# Designing a minibinder against a Pedomonas LptA/OstA protein

The binder covers a face of β-strands and neighbouring loops on an LptA/OstA family protein from Pedomonas, a surface that mixes charged, aromatic and aliphatic side chains.

Target sequence: MRWWLAAMTAMAVSGGTVLGAQAAQAQGISALKRHDTNATIDVNADRIEVRDRENLALFQGNVKVDQADMTLEANTVRVYYDRGQAESLVIQRIDANGNVRLTSPSERAVGNYGIYDVRQRQITLVGNVRLTKGDSTLNGDRLQVNLESGVMRLDGAPAVAGQSSSRVTGRFVVPPRDDQTNSQ

Starting 94-residue minibinder: SREEERERRRRMLELMEEFQERIRQLGDEELEEEFDQFLKAYREYVARVERGDDDDDDDFDDDPEFELFKNTFMDFIEKFGDDGDFEDFLRFLQ

Backbone model:
């Protein structure tokens, strides 16, 4: 019963907040937002070791994981799975280690380590992270991507003993302005 | 158990720092750099969690980032053991 009260409130609020909500929804990382986390996951590697008592498949050597139009590459990948109905395998999480590269039609991200939480529809990259979209680049230490909303968060490194914190940096290409469209 | 998680993170850091010295004695510069970057990433993770995000509002007993770092460390241990020193390192860790 309480869920329909929340839905009724949301409909009334959406009527009153149309202007603000539309602007926020247009700004996500579009290709990753449309990612089908239910698509088949294909893995290619030099070696596989299945540790079924741990619900783990370990892939080693030039690993490439494809799901729809998203590709994840790394030196080593761990796929954690559960058994569903009728002995089907349900992938829960994919961990990537070493030279991690995430590629979609419009974005590319690299880092040292990665986690694709399939159930929560979230990707995390850690360690010397660089995100590229078109001509724009962002650098940081930790990237989180929500595949449902398309929202991305990139953080710098916190301060640790003997080292200062690092900050996020970015380079954005700005196209020429039309205010120079006079006859010059 | 938040205190148990903090103790596990701290114990793991101590083990990694001890292992770092063993790796440096091997003289393999590529392996040393790889582990130094890994240990740096783990220290930053610990600092982030202990600074203000050690609240477990999703009710999970495990921490995916901790599991990532733990399993990555086990990969380093397995590389070390491939040349016959693995049992000696395990005794050092215990």
């Amino acid at each position: 019963m309480r869920w329909w009260l929340a839905a009724m409130t949301a409909m009334a609020v959406s009527g009153g907040t149309v202007l603000g909500a539309q602007a926020a929804q247009a700004q996500g990382i579009s290709a990753l937002k449309r990612h089908d986390t239910n698509a088949t996951i294909d893995v290619n590697a030099d070696r596989i070791e299945v540790r079924d008592r741990e619900n783990l498949a370990l892939f080693q050597g030039n690993v490439k994981v494809d799901q729809a139009d998203m590709t994840l590459e790394a030196n080593t990948v761990r796929v954690y799975y559960d058994r569903g109905q009728a002995e089907s395998l349900v992938i829960q999480r994919i961990d990537a280690n070493g030279n991690v590269r995430l590629t979609s039609p419009s974005e590319r991200a690299v880092g040292n380590y990665g986690i694709y939480d399939v159930r929560q529809r979230q990707i995390t990259l850690v360690g010397n992270v660089r995100l590229t979209k078109g001509d724009s680049t962002l650098n940081g230490d930790r990237l989180q991507v929500n595949l449902e909303s398309g929202v991305m968060r990139l953080d710098g490194a916190p301060a640790v003993a003997g080292q200062s914190s690092s900050r996020v940096t970015g380079r954005f290409v700005v196209p020429p302005r039309d205010d120079q469209t006079n006859s010059q | 158990s938040r205190e148990e998680e903090r103790e596990r993170r701290r114990r793991m850091l101590e083990l990694m720092e001890e292992f770092q010295e063993r790796i440096r004695q091997l003289g393999d510069e590529e392996l040393e750099e790889e582990f130094d970057q890994f240990l740096k990433a783990y220290r930053e993770y610990v600092a982030r969690v202990e600074r203000g995000d050690d609240d477990d509002d999703d009710d999970f007993d495990d921490d995916p980032e901790f599991e990532l770092f733990k399993n990555t460390f086990m990969d380093f241990i397995e590389k070390f053991g491939d040349d016959g020193d693995f049992e000696d390192f395990l005794r050092f860790l215990q």

All structures and outcomes here are model predictions, and experiments might disagree. Each step makes substitutions in the parent, the best binder so far.

## Step 1

Problem: Is the A41T+R51S+D57N version predicted to bind better than the starting design?

Solution: Yes, and it becomes the parent. In helix 2, A41 only grazes target Y113, whereas the larger threonine packs against it. S51 gives up arginine's faint contact with target P158 and A159, and loop position 57 stays off the interface. Threonine may help, but with three substitutions and a shifted pose, the credit is uncertain.

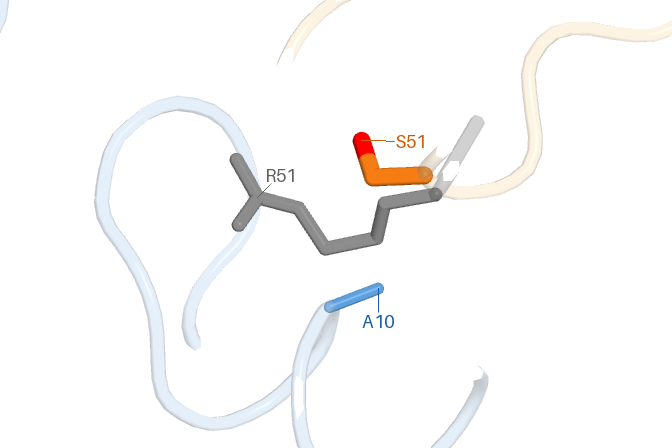
R51S near target A10, with the parent laid onto the new pose, the old side chain gray, the new one orange and the target blue. Dashes in these pictures mark polar contacts in a single prediction; the text goes by what most predictions agree on, which may be fewer bonds.

## Step 2

Problem: What is the predicted verdict on F38Q+E67V+N71S?

Solution: Strongly detrimental, with no reliable pose to inspect. In the parent, F38 (helix 2) packs on target Y113, while N71 (helix 3) lies against target R78 and hydrogen-bonds to Y80. E67 just brushes target R93. Losing the ring or shortening the asparagine could each explain the drop.

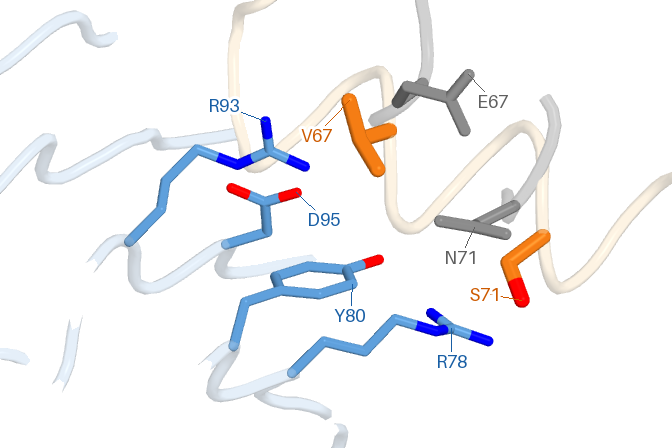
N71S and E67V overlaid near target R78, Y80, R93 and D95.

## Step 3

Problem: Is F38M+P64R+L68Q+D75E likely to strengthen binding?

Solution: No, it probably weakens it greatly, and no dependable pose emerges. Besides replacing F38, it alters three helix 3 contacts: P64 on target I115, L68 on target D95, Y113 and I115, and D75's salt bridge to target R78. Polar replacements at 64 and 68 may suit this partly hydrophobic patch badly.

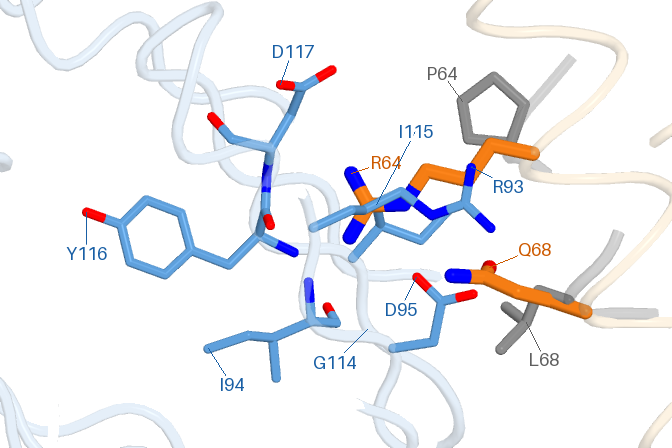
L68Q and P64R overlaid near target R93, D95 and I115.

## Step 4

Problem: Is the interaction likely to be reinforced by A47G+L68D?

Solution: No, it is likely severely undermined, and the pose is uncertain. Glycine removes the methyl that rests on target P158 and can loosen helix 2. Aspartate at 68 would put a negative charge beside target D95, where leucine supplies hydrophobic packing.

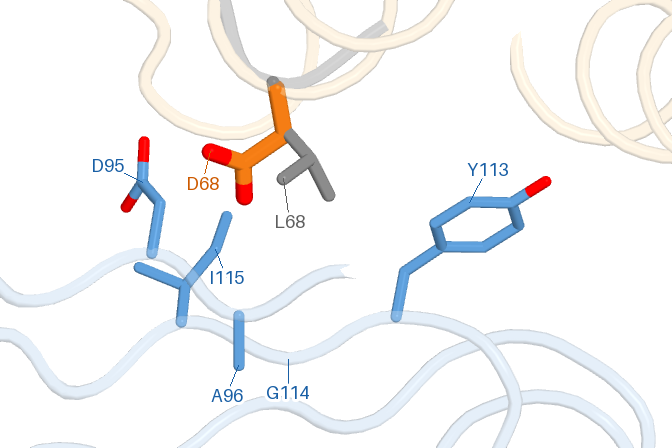
L68D overlaid near target D95, Y113 and I115.

## Step 5

Problem: Should we expect R48Y+S51I+L68K+N71D to leave binding intact, or change it?

Solution: Expect a large change for the worse, with no trustworthy pose. R48's salt bridge to target D141 is removed, N71 becomes acidic, and S51 has no steady contact to lose. L68 has now been replaced by polar, negative and positive residues, suggesting a need for hydrophobicity, though it never changes alone.

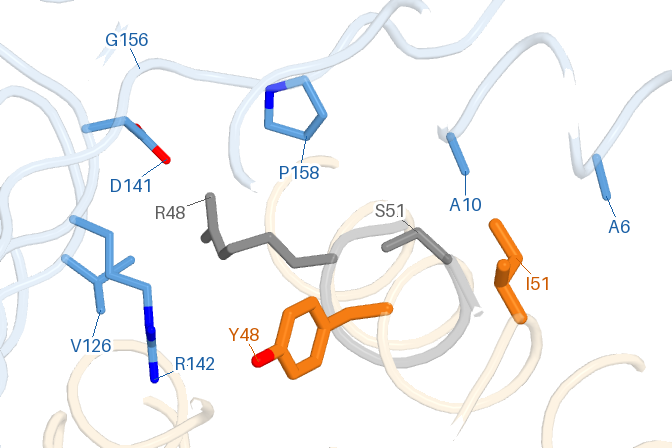
R48Y and S51I overlaid near target D141, R142 and P158.

## Step 6

Problem: Is the Q37T+E44N+R48M+D82T version a better predicted binder than the parent?

Solution: No, they are on par, so the parent stays. In helix 2, N44 removes a negative charge near target D141, keeps P158 and trades V160 packing for a hydrogen bond to Q163, which binder R43 now also reaches. M48 loses the salt bridge to target D141 but packs on R142 and D155 without a repelling charge. Positions 37 and 82 make little or no contact. Gains and losses may cancel.

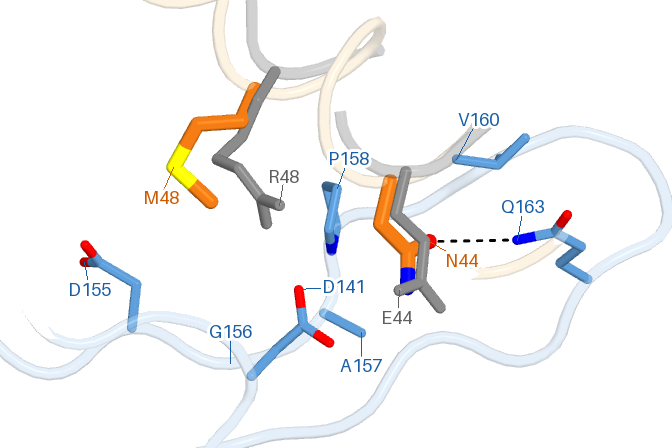
R48M and E44N near target D141, D155, P158 and Q163.

## Step 7

Problem: What is the predicted verdict on F38E+E67Y?

Solution: Highly detrimental, without a credible pose. E67 hardly meets the target, so the likelier cause is replacing F38's ring with a carboxylate, a poor packing partner for target Y113.

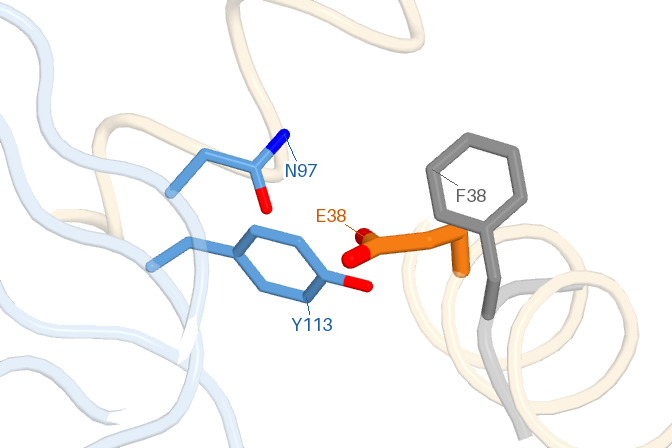
F38E overlaid near target N97 and Y113.

## Step 8

Problem: Is F38L+R48Q likely to strengthen binding?

Solution: No, it probably weakens it. L38 still packs on target Y113, perhaps less well than a ring. Q48 loses arginine's salt bridge to target D141 and merely skims R142, D155 and P158. Either substitution could be responsible.

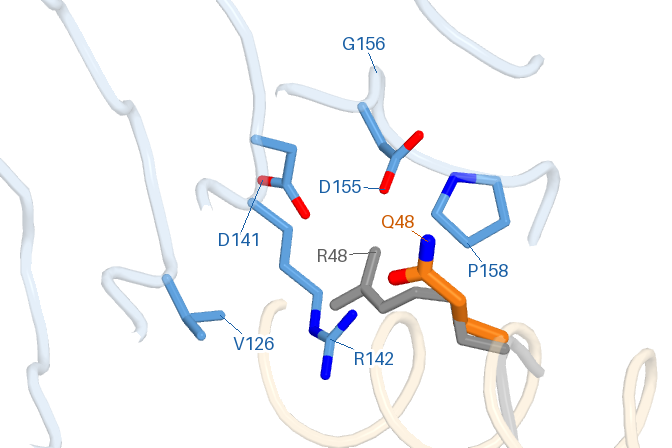
R48Q near target D141, R142, D155 and P158.

## Step 9

Problem: Is the interaction likely to be reinforced by E44S+D61M+T72I?

Solution: No, it is likely badly undermined, and the binder has no settled placement. Serine may be too short to copy E44's packing on target P158 and V160. Isoleucine cannot make T72's hydrogen bond from helix 3 to target N97. D61 is a loop residue without steady contacts.

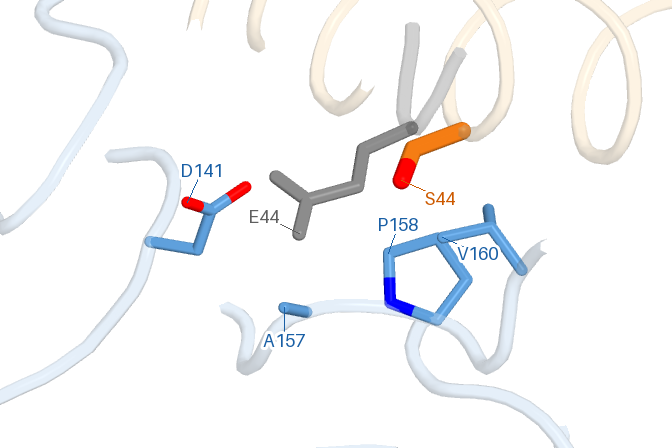
E44S overlaid near target D141, P158 and V160.

## Step 10

Problem: Should we expect E44Q+S51N to leave binding intact, or change it?

Solution: Expect it to become far worse, with the pose in doubt. Glutamine keeps glutamate's length while removing the like charge near target D141, and S51 makes no lasting contact. The contacts do not explain this result.

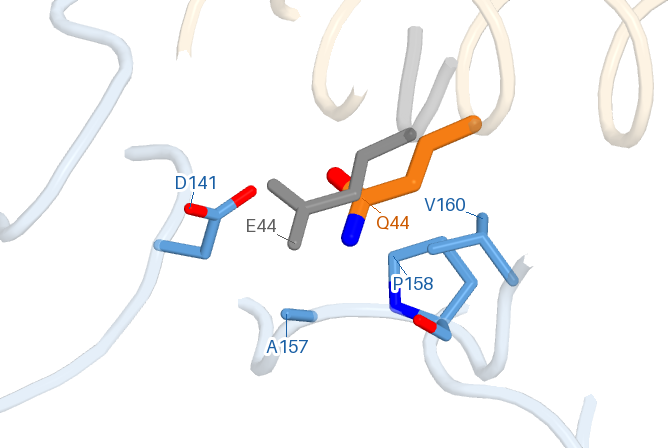
E44Q overlaid near target D141, P158 and V160.

## Step 11

Problem: Is the R48M+T72V version predicted to outdo the parent?

Solution: Yes, and both substitutions carry forward. M48 gives up the salt bridge to target D141 but still packs on R142, no longer bringing a positive charge against it. V72 swaps threonine's hydrogen bond to target N97 for packing on N97 and Y113, while binder D75 gains a hydrogen bond to N97. Nonpolar side chains appear to suit both sites, though R48M brings no net gain in step 6's combination.

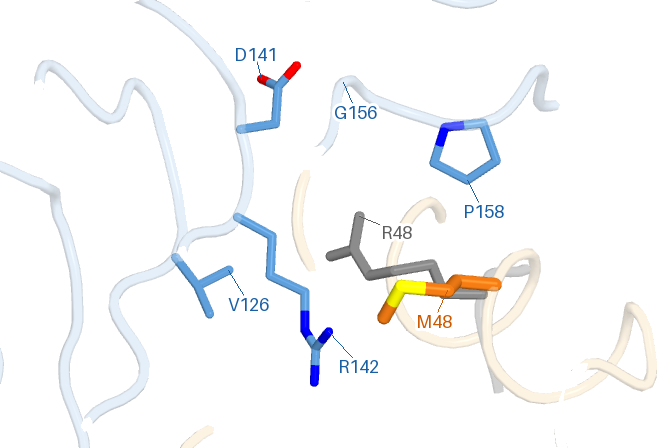
R48M near target V126, D141, R142 and P158.

## Step 12

Problem: What is the predicted verdict on E65D+V72I?

Solution: Detrimental. In helix 3, the shorter D65 keeps the salt bridge to target R142 but loses packing on I115. I72 touches the same residues as valine. Binder P64 trades packing on target R93 for a backbone hydrogen bond, and binder N71 gains a hydrogen bond to target D95. Lost packing may outweigh these additions.

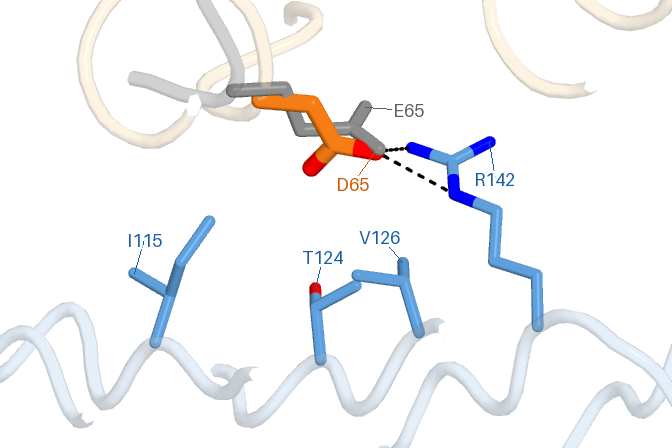
E65D near target I115, T124, V126 and R142.

## Step 13

Problem: Is F38R+E44Y+E65H+F69H likely to strengthen binding?

Solution: No, it probably weakens it sharply, leaving no reliable pose. Four contacts are altered together: F38 on target Y113, E44 on target A157 and P158, E65's salt bridge to target R142, and F69, in helix 3, on target V126. Making both phenylalanines polar and removing the acid at 65 could all contribute.

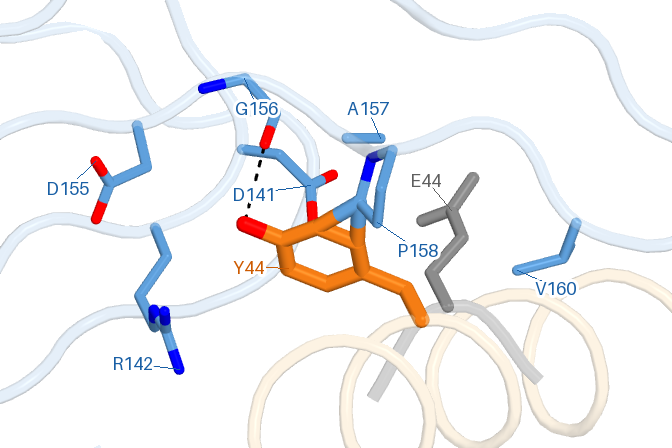
E44Y near target D141, R142, A157 and P158.

## Step 14

Problem: Is the interaction likely to be reinforced by M16L+F60E+M74E+L90R?

Solution: Yes, likely reinforced, and this variant becomes the parent. Positions 16 (helix 1), 60 (loop) and 90 (helix 4) have no steady target contact before or after. E74, in helix 3, newly grazes target R78, where opposite charges might attract. So faint a contact explains little, and effects on the binder's own fold are possible.

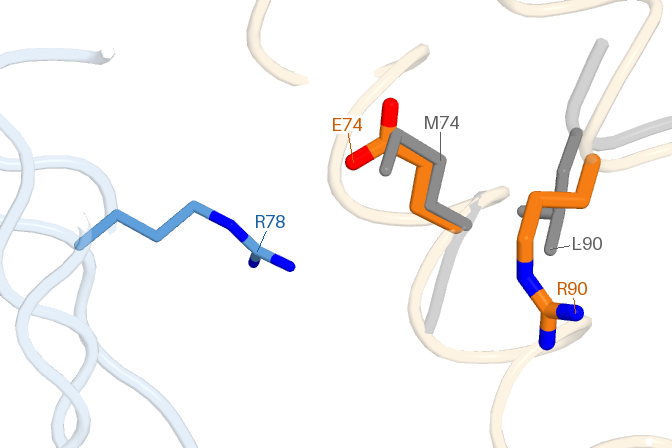
M74E and L90R, shown with target R78.

## Step 15

Problem: Should we expect E65P+F69R+E74D to leave binding intact, or change it?

Solution: Expect a steep decline, with no convincing pose. Proline removes the salt bridge to target R142 and may distort helix 3. Arginine replaces F69's ring with a charged group beside hydrophobic target V126. D74 shortens a side chain that scarcely reaches target R78.

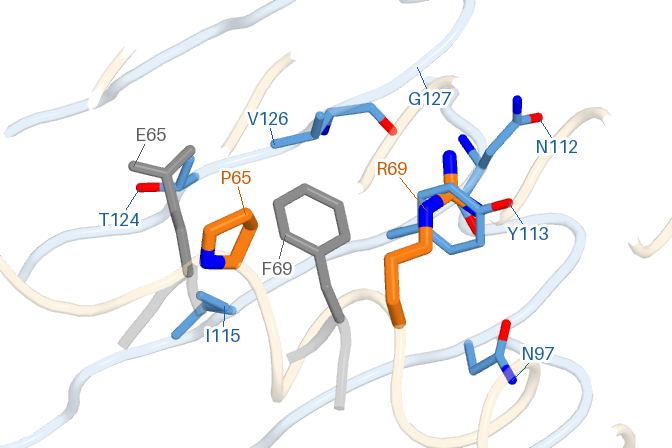
E65P and F69R overlaid near target Y113, I115 and V126.

## Step 16

Problem: Is the D53Q+D61E version a better predicted binder than the parent?

Solution: No, they are about level, and the parent is kept. Both positions lie in a loop and lack steady target contacts in either design, which fits the neutral result.

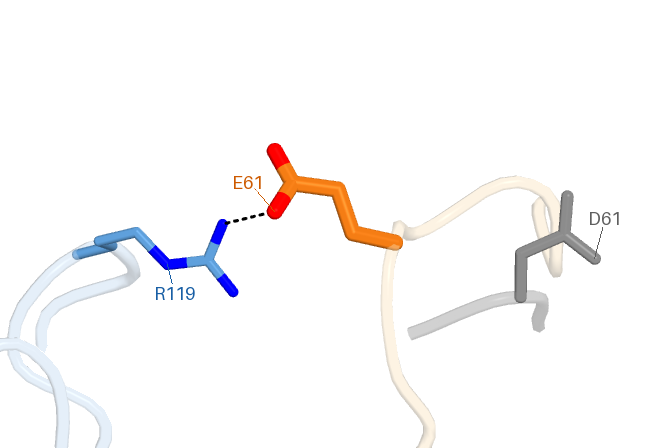
D61E near target R119, with the parent laid onto the new pose.

## Step 17

Problem: What is the predicted verdict on R43M+E44L?

Solution: Detrimental. R43, in helix 2, packs on target V160 and Q163 and hydrogen-bonds to Q163, whereas methionine only brushes V160. L44 removes the like charge near target D141 and keeps A157, but exchanges P158 for V160. The lost loop contacts may cost more than the charge relief returns.

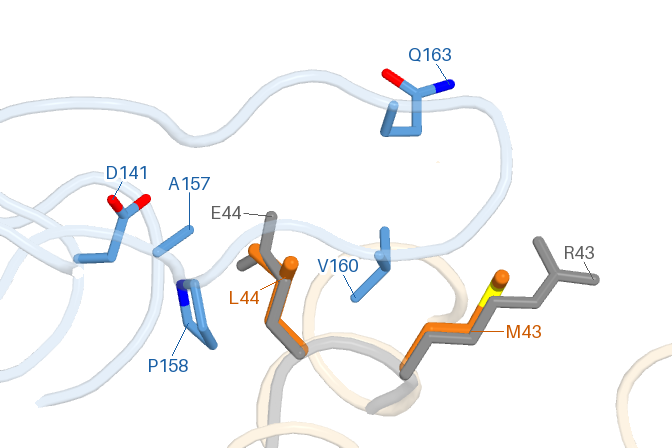
E44L and R43M near target D141, P158, V160 and Q163.

## What this target wants

The best design comes from step 14 and is predicted to bind far better than the start, with a confidently modelled interface. It carries A41T+R51S+D57N, R48M+T72V and M16L+F60E+M74E+L90R.

Final sequence: SREEERERRRRMLELLEEFQERIRQLGDEELEEEFDQFLKTYREYVAMVESGDDDDNDDEDDDPEFELFKNVFEDFIEKFGDDGDFEDFRRFLQ

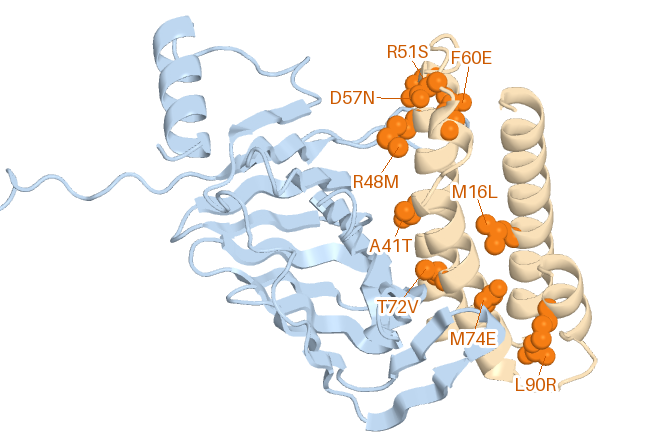
The final complex, with the target pale blue, the binder pale orange and side chains that differ from the start as orange spheres.

Since every step combines substitutions, preferences at single positions remain inferences. The predictions favor close packing around target Y113 from binder F38, T41, L68 and V72, with L68 also covering target I115 and F69 covering target V126.

Around this patch they favor polar partners: binder E65 for target R142, binder D75 for target R78 and N97, and binder N71 for target Y80 and D95. Uncharged M48 suits the side of target R142. Along the target's loop, they favor a small A47 on P158, E44 on A157 and P158, and R43 hydrogen-bonding to Q163.

The predictions argue against polar or charged residues at binder positions 38, 68 and 69, and against shortening E65. They also caution against replacing E44 simply because it sits near target D141, as no variant that does so improves on its parent.